# Nanobody side chains at the MED31 interface

The target was Mediator of RNA polymerase II transcription subunit 31 (MED31): MAALTNPDGKTRFEIELEFVQCLANPFYLNYLAQGKYLQDDAFLQYLEYLDYWRQPEYVKFLSYPSFTLNALDLLRQPKFRQDIMVADTANRIMDDMLISMQSPKEI

The starting nanobody, numbered sequentially along its chain: QVQLQESGGGLVQAGGSLRLSCAASGSTVSSYPMGWYRQAPGKQRELVAVIVDKYTNYADSVKGRFTISRDNAKNTVYLQMDSLRPEDTAVYYCNAQAFSILSERYWGQGTQVTVSS

In silico complex, binder last:
């Protein structure tokens, strides 16, 4: 995506942070599936490289660490990569995530 | 902050057409996923169509009849609805969703579409 290419003045860290956080958004994943990125072995290897965001010194920068890291896990599954091609699937995942963020916490 | 305003709804006979518009203000949404949802009385809000960048996707029930499009110069998203059926009767809502801020999700007030047989 043009917005995620390396524009002048951004570090590799900033670019990868912006990209990895988009992966938490199932409509972004639908976009990647429609663009055939999820069928590209080189792209899938890049997603494996992004596992470094699980390390404590990196995970602290994520706005949605659980959702983001779960997305990296799901993207390893061929069935998920096929299912996320369907807009209704992406919408259902988004609704579930939003409900999860609104759930009352135990005291 | 983004504000969304739908227009173009109304009463139409089955087989007819309507074009809905969703004008965005407050901030540009040219890079946001945008979508149309609908809610019939007593039913859950359901996705109708979504546009992300140049890619479109539709619910099975509207494929081939509805077309989503975007005019970034006007900060506006459209839903062309052809071959309308009574089951398309609903309040139609426009939605914008930021990519990386999941709680940044905006809804319009909705526009009523009523399809009479």
């Amino acid at each position: 995506m043009a917005a995620l290419t390396n524009p002048d003045g951004k570090t590799r860290f900033e670019i990868e942070l912006e990209f990895v956080q988009c992966l938490a958004n199932p409509f972004y994943l639908n976009y990647l599936a429609q663009g055939k990125y999820l069928q590209d072995d080189a792209f899938l290897q890049y997603l494996e490289y992004l596992d470094y965001w699980r390390q404590p010194e990196y995970v602290k920068f994520l706005s949605y660490p659980s959702f983001t890291l779960n997305a990296l896990d799901l993207l390893r599954q061929p069935k998920f990569r096929q299912d996320i091609m369907v807009a209704d699937t992406a919408n259902r995942i988004m609704d579930d995530m939003l409900i999860s963020m609104q759930s009352p916490k135990e005291i | 902050q983004v504000q969304l305003q739908e227009s173009g709804g109304g009463l139409v006979q089955a087989g007819g057409s309507l074009r809905l518009s969703c004008a965005a203000s407050g901030s540009t949404v040219s890079s946001y996923p945008m979508g149309w949802y609908r809610q019939a009385p007593g039913k859950q809000r359901e996705l109708v169509a979504v546009i992300v960048d140049k890619y479109t996707n539709y619910a099975d029930s509207v494929k081939g009849r509805f077309t989503i499009s975007r005019d970034n110069a006007k900060n506006t998203v459209y839903l062309q609805m052809d071959s309308l059926r009574p089951e398309d009767t609903a309040v139609y809502y426009c939605n914008a969703q930021a990519f990386s801020i999941l709680s940044e999700r905006y809804w319009g007030q909705g526009t009523q579409v009523t399809v009479s047989s």

All structures and binding changes here are computational predictions, unconfirmed by experiment.

## Contacts from CDR3 and CDR2

R105P, in the nanobody's CDR3, sharply reduced predicted binding. R105 had formed a salt bridge with target D95 and rested against target L98, whereas the variant could not be placed reliably. Proline removes the charge and restricts the backbone, and either could have mattered.

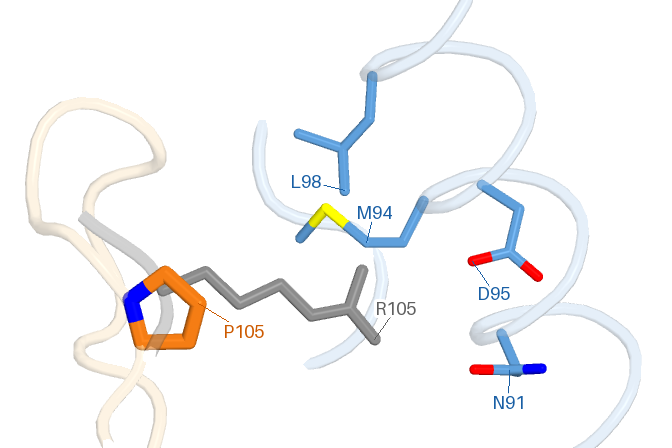
R105P near target D95 and L98, with the old side chain gray, the new one orange and target residues blue. In every panel, a dashed line is a polar contact in that particular model; the text follows the consensus of the predictions, so the two can differ.

V50L+F99H+L102R was predicted to be very harmful. V50 in CDR2 had touched target F27, while F99 and L102 in CDR3 had covered target Y28 and a patch of A24, N25, Y64, F67 and M101, respectively. No dependable complex emerged. Arginine seems ill suited to that mostly hydrophobic patch, but the swaps were not separated.

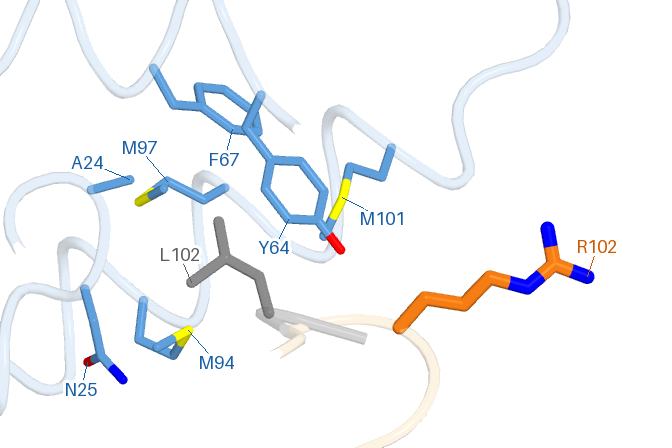
L102R overlaid on the parent's pose, near target Y64, F67 and M101.

With Y55A+F99H, predicted binding fell steeply. Y55 in CDR2 had lain against target Y31, Q34 and G35, a surface alanine is too short to cover, and histidine made position 99 more polar beside target Y28. The binding mode became uncertain, and either swap could be responsible.

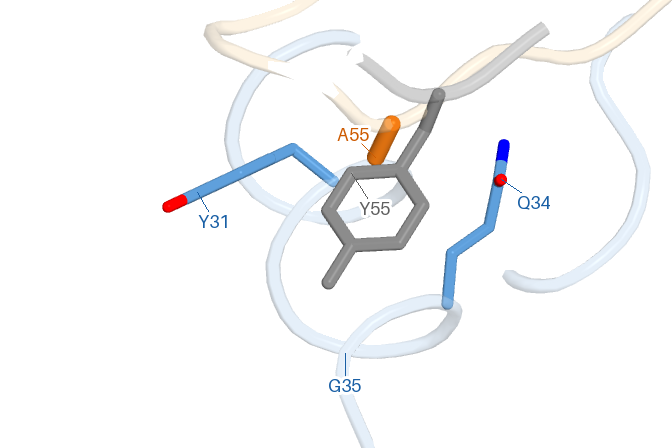
Y55A beside target Y31, Q34 and G35.

D53L+Q97A+R105M also greatly reduced predicted binding. In the parent, D53 met target Y31, Q97 met target M94, and R105 paired with target D95. Alanine shortens the reach and methionine cannot form a salt bridge, but without a trustworthy model those remain possible explanations.

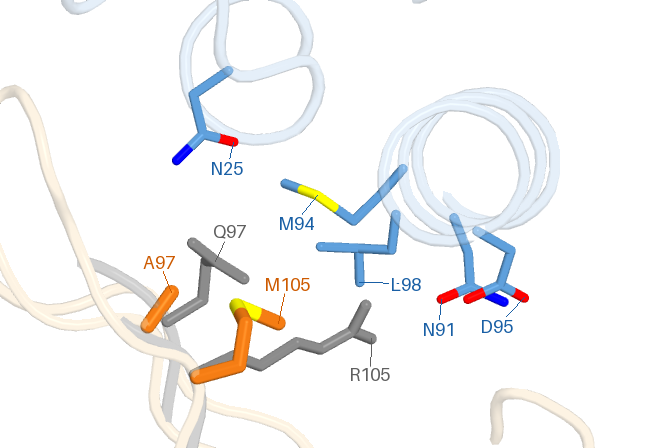
R105M and Q97A overlaid on the parent's pose, near target M94, D95 and L98.

## Around the CDR3 tip

I101L reduced predicted binding, though less drastically. Both isomers only grazed target Y64, so the contacts do not explain the loss. The starting design remained the parent.

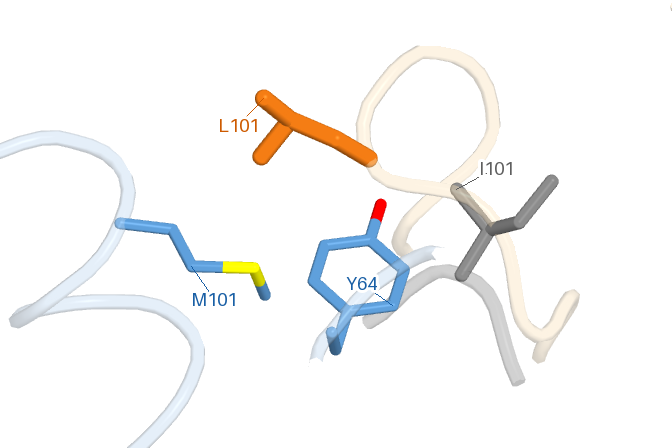
I101L near target Y64 and M101, with the parent overlaid on the variant's pose.

T28S+S100L improved predicted binding and became the parent. Position 28 in CDR1 had no lasting target contact before or after. S100 had only brushed target Q21, C22 and Y64, whereas L100 settled against Q21 and C22. The added nonpolar surface is a plausible explanation, although neither swap was tested alone.

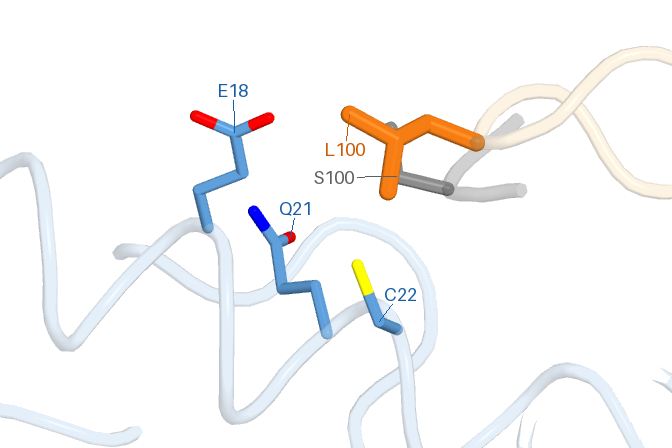
S100L beside target E18, Q21 and C22.

## CDR1 and the neighboring loops

P33A+Y55F+R105E was predicted to be strongly harmful. P33 in CDR1 had contacted target F27, and alanine offers less surface. Y55F removed a hydroxyl near target Q34, while R105E put a negative charge where arginine had paired with target D95. Repulsion is conceivable, but the pose was too uncertain to assign blame.

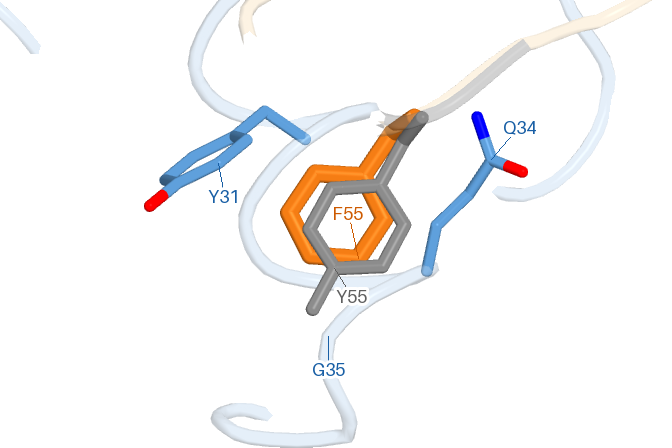
Y55F overlaid on the parent's pose, beside target Y31, Q34 and G35.

P33I alone greatly improved predicted binding and was carried forward. Like proline, isoleucine lay against target F27, and its bulkier, branched side chain may fit that ring better. CDR2 contacts shifted too: N57 gained target Q34, while D53 largely lost target Y31.

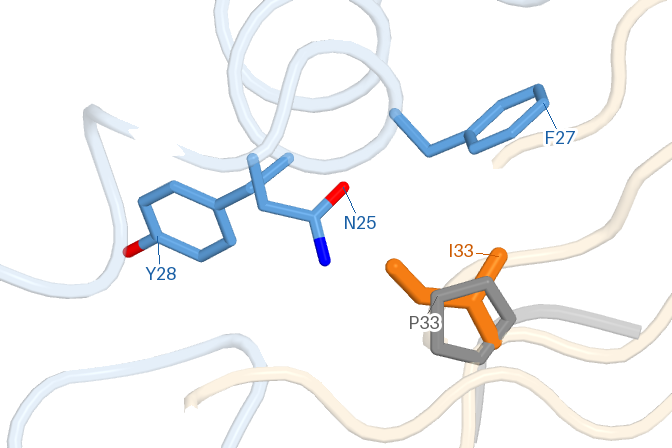
P33I beside target N25, F27 and Y28.

L102Y+R105Y cut predicted binding heavily. Y102 still reached target Y64, F67 and M101, but lost leucine's contacts with A24 and N25 and its backbone hydrogen bond to Y64. Y105 kept target L98 without the D95 salt bridge. Elsewhere, framework L47 gained target F27, while N57 lost target Q34 and Q97 lost target M94. The two rings may have displaced the loop.

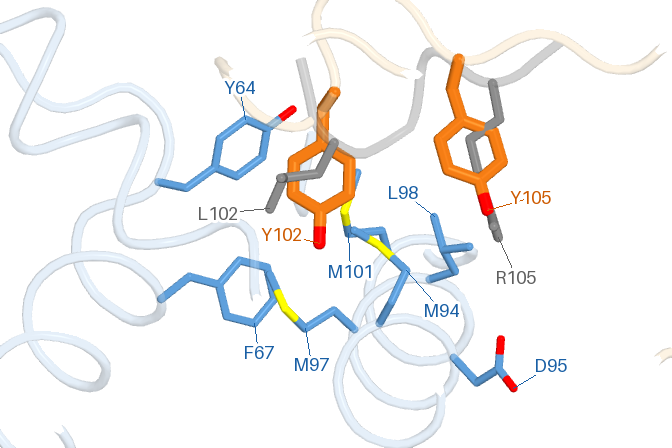
L102Y and R105Y near target Y64, F67, D95, L98 and M101.

Predicted binding improved with V52I+D53V+A59S, all in CDR2, and this variant became the parent. V52 had contacted only target Y31, whereas I52 also reached F27 and N30. V53 restored close contact with target Y31, and position 59 still just skimmed target D88.

New hydrogen bonds joined the T56 backbone to target Q34 and N57 to target N30. Against that, L102 lost target A24, and framework D60 approached the like-charged target D88. Better hydrophobic coverage of the aromatic rings may have outweighed those costs, though no swap can be credited individually.

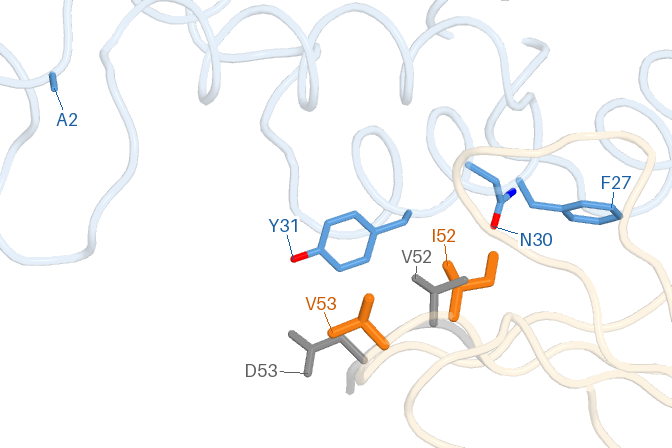
V52I and D53V beside target F27, N30 and Y31.

I33S+F99V was predicted to be highly harmful. S33 no longer held target F27. V99 lost target Y28 and the backbone hydrogen bond to target N25, which it now scarcely reached. I52 also slipped from target N30, while D60 moved away from target D88. Shrinking both side chains probably left the target's adjacent rings poorly covered.

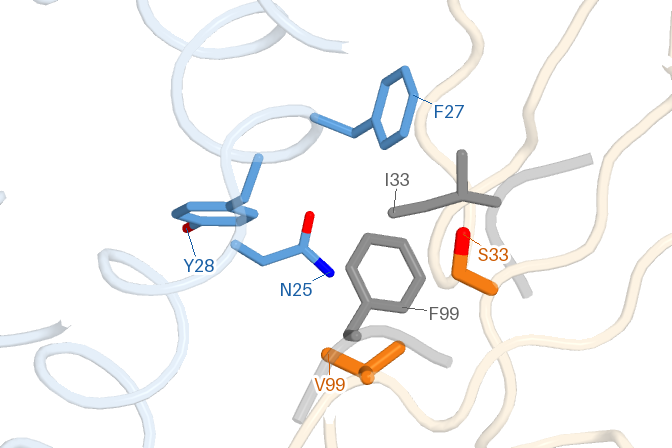
F99V and I33S near target N25, F27 and Y28.

## CDR2 and the flanks of CDR3

Y55P on its own caused a large drop in predicted binding. Proline kept none of tyrosine's contacts with target Y31, Q34 and G35. I52 also lost target F27 and N30, and the T56 backbone bond to target Q34 disappeared. This suggests a change in loop shape as well as the loss of a ring.

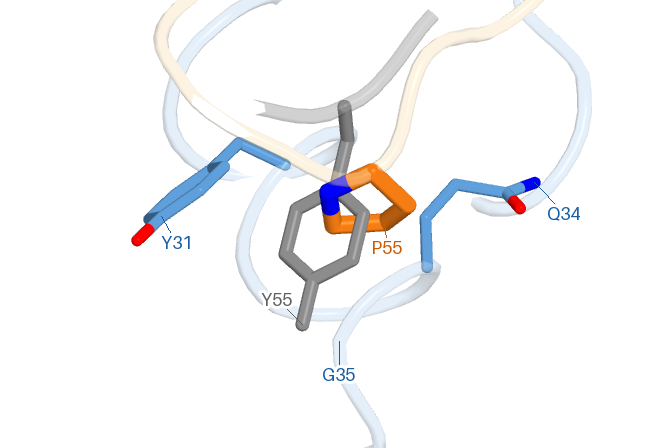
Y55P beside target Y31, Q34 and G35.

For Q97R+S103I, predicted binding was much reduced. Q97 had rested on target M94, and S103 had sat at the fringe of target Y64, L98 and M101. Both replacements are larger and one adds charge, so crowding is possible, but no reliable complex was available to show it.

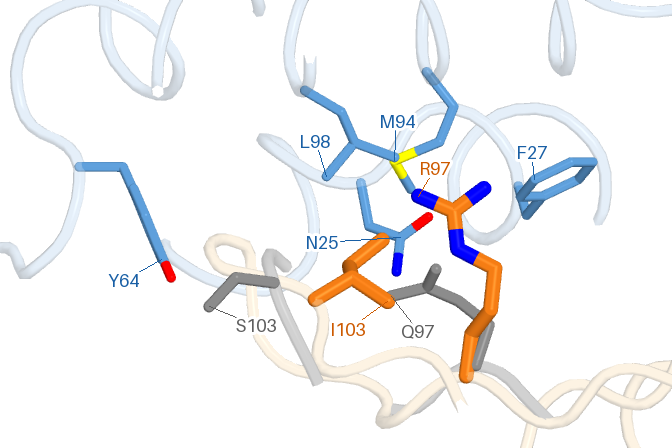
Q97R and S103I overlaid on the parent's pose, near target Y64, M94 and L98.

N57D+S103L was likewise predicted to be severely harmful, and left the binding mode unresolved. N57 had hydrogen bonded to target N30 and the M85 backbone while contacting Q34 and A87. Aspartate lacks the amide's hydrogen bond donor and adds charge. Position 103 was again enlarged, however, so the cause is ambiguous.

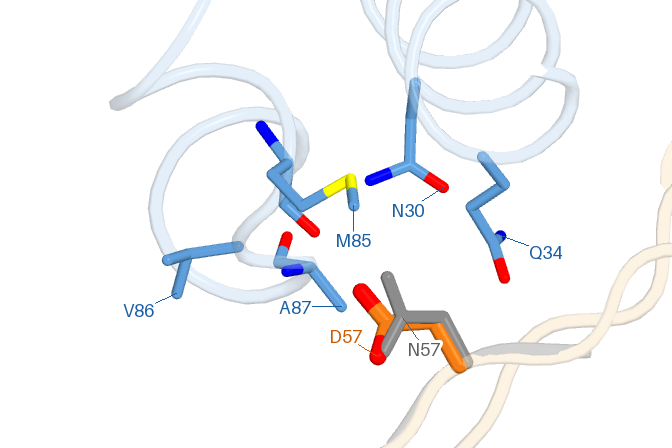
N57D overlaid on the parent's pose, near target N30, Q34, M85 and A87.

I52D reduced predicted binding by a wide margin. I52 had nestled among target F27, N30 and Y31, and the variant found no convincing placement. A carboxylate would probably be costly to strip of water between those rings.

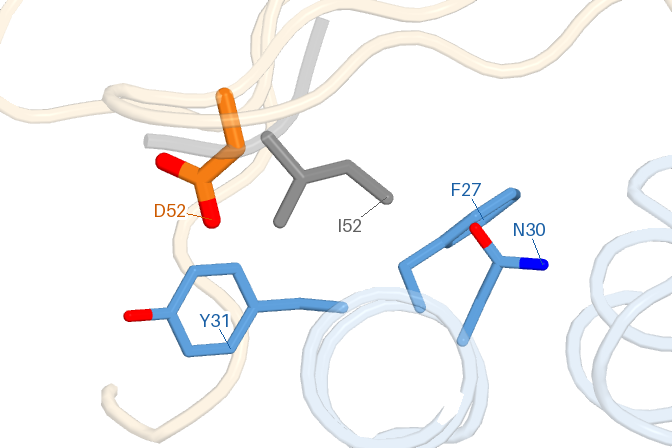
I52D overlaid on the parent's pose, among target F27, N30 and Y31.

I52G was also predicted to be very harmful. Glycine made no stable target contact, and its neighbors loosened: V53 lost target Y31, Y55 lost target G35, and T56 lost its bond to target Q34, although L102 regained target A24. Taken with valine, isoleucine and aspartate, this suggests that position 52 needs hydrophobic bulk to seat CDR2.

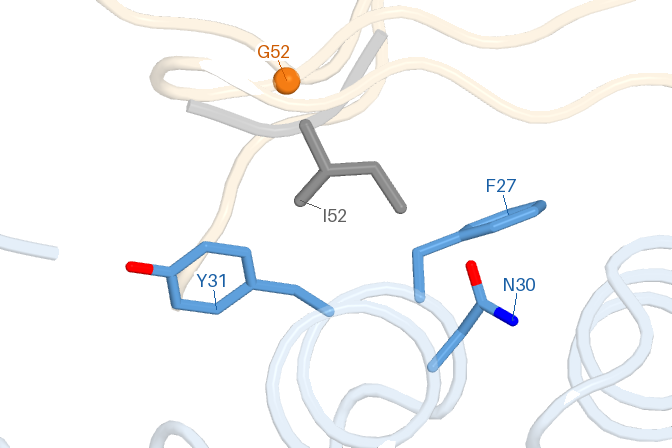
I52G among target F27, N30 and Y31.

## The assembled interface

The best design carried T28S+P33I+V52I+D53V+A59S+S100L, and its predicted binding was greatly improved over the start.

Its sequence: QVQLQESGGGLVQAGGSLRLSCAASGSSVSSYIMGWYRQAPGKQRELVAVIIVKYTNYSDSVKGRFTISRDNAKNTVYLQMDSLRPEDTAVYYCNAQAFLILSERYWGQGTQVTVSS

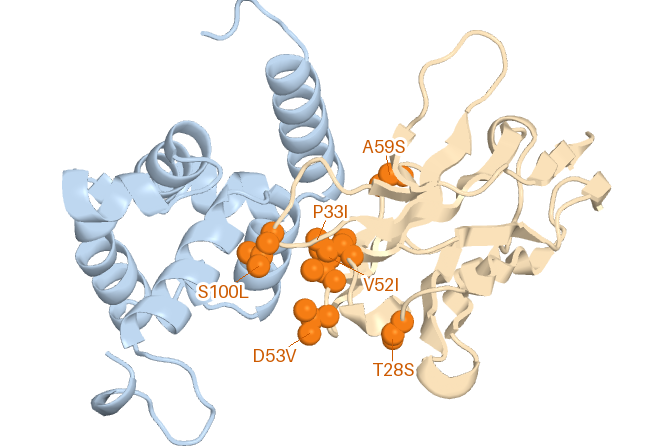
The whole final complex, with the target pale blue, the nanobody pale orange and the changed side chains as orange spheres.

## What this target wants

The predictions favor hydrophobic coverage of target F27, Y28 and Y31. On the nanobody, that means isoleucine at 33 and 52, supported by V50, V53 and the rings of Y55 and F99. Single swaps give the clearest evidence for I33, I52 and Y55.

In CDR3, they favor L100 against target E18, Q21 and C22, and L102 against target N25, Y64 and F67, though both preferences come from combined swaps. Position 101 did better as isoleucine than leucine. R105 is worth keeping, since every variant replacing it fared badly, but the final model showed only its contact with target L98, so the salt bridge may not be essential.

The modelled polar contacts are also worth preserving: N57 with target N30 and M85, the T56 backbone with target Q34, the backbones of A98 and F99 with target N25, and Y37 with target N91. Y37 was never varied, so its contribution is untested.

The predictions argue against aspartate or glycine at 52 and proline at 55 or 105. More tentatively, they disfavor small residues at 33, replacing F99 or Q97, charge at 57, arginine or tyrosine at 102, and extra bulk at 103.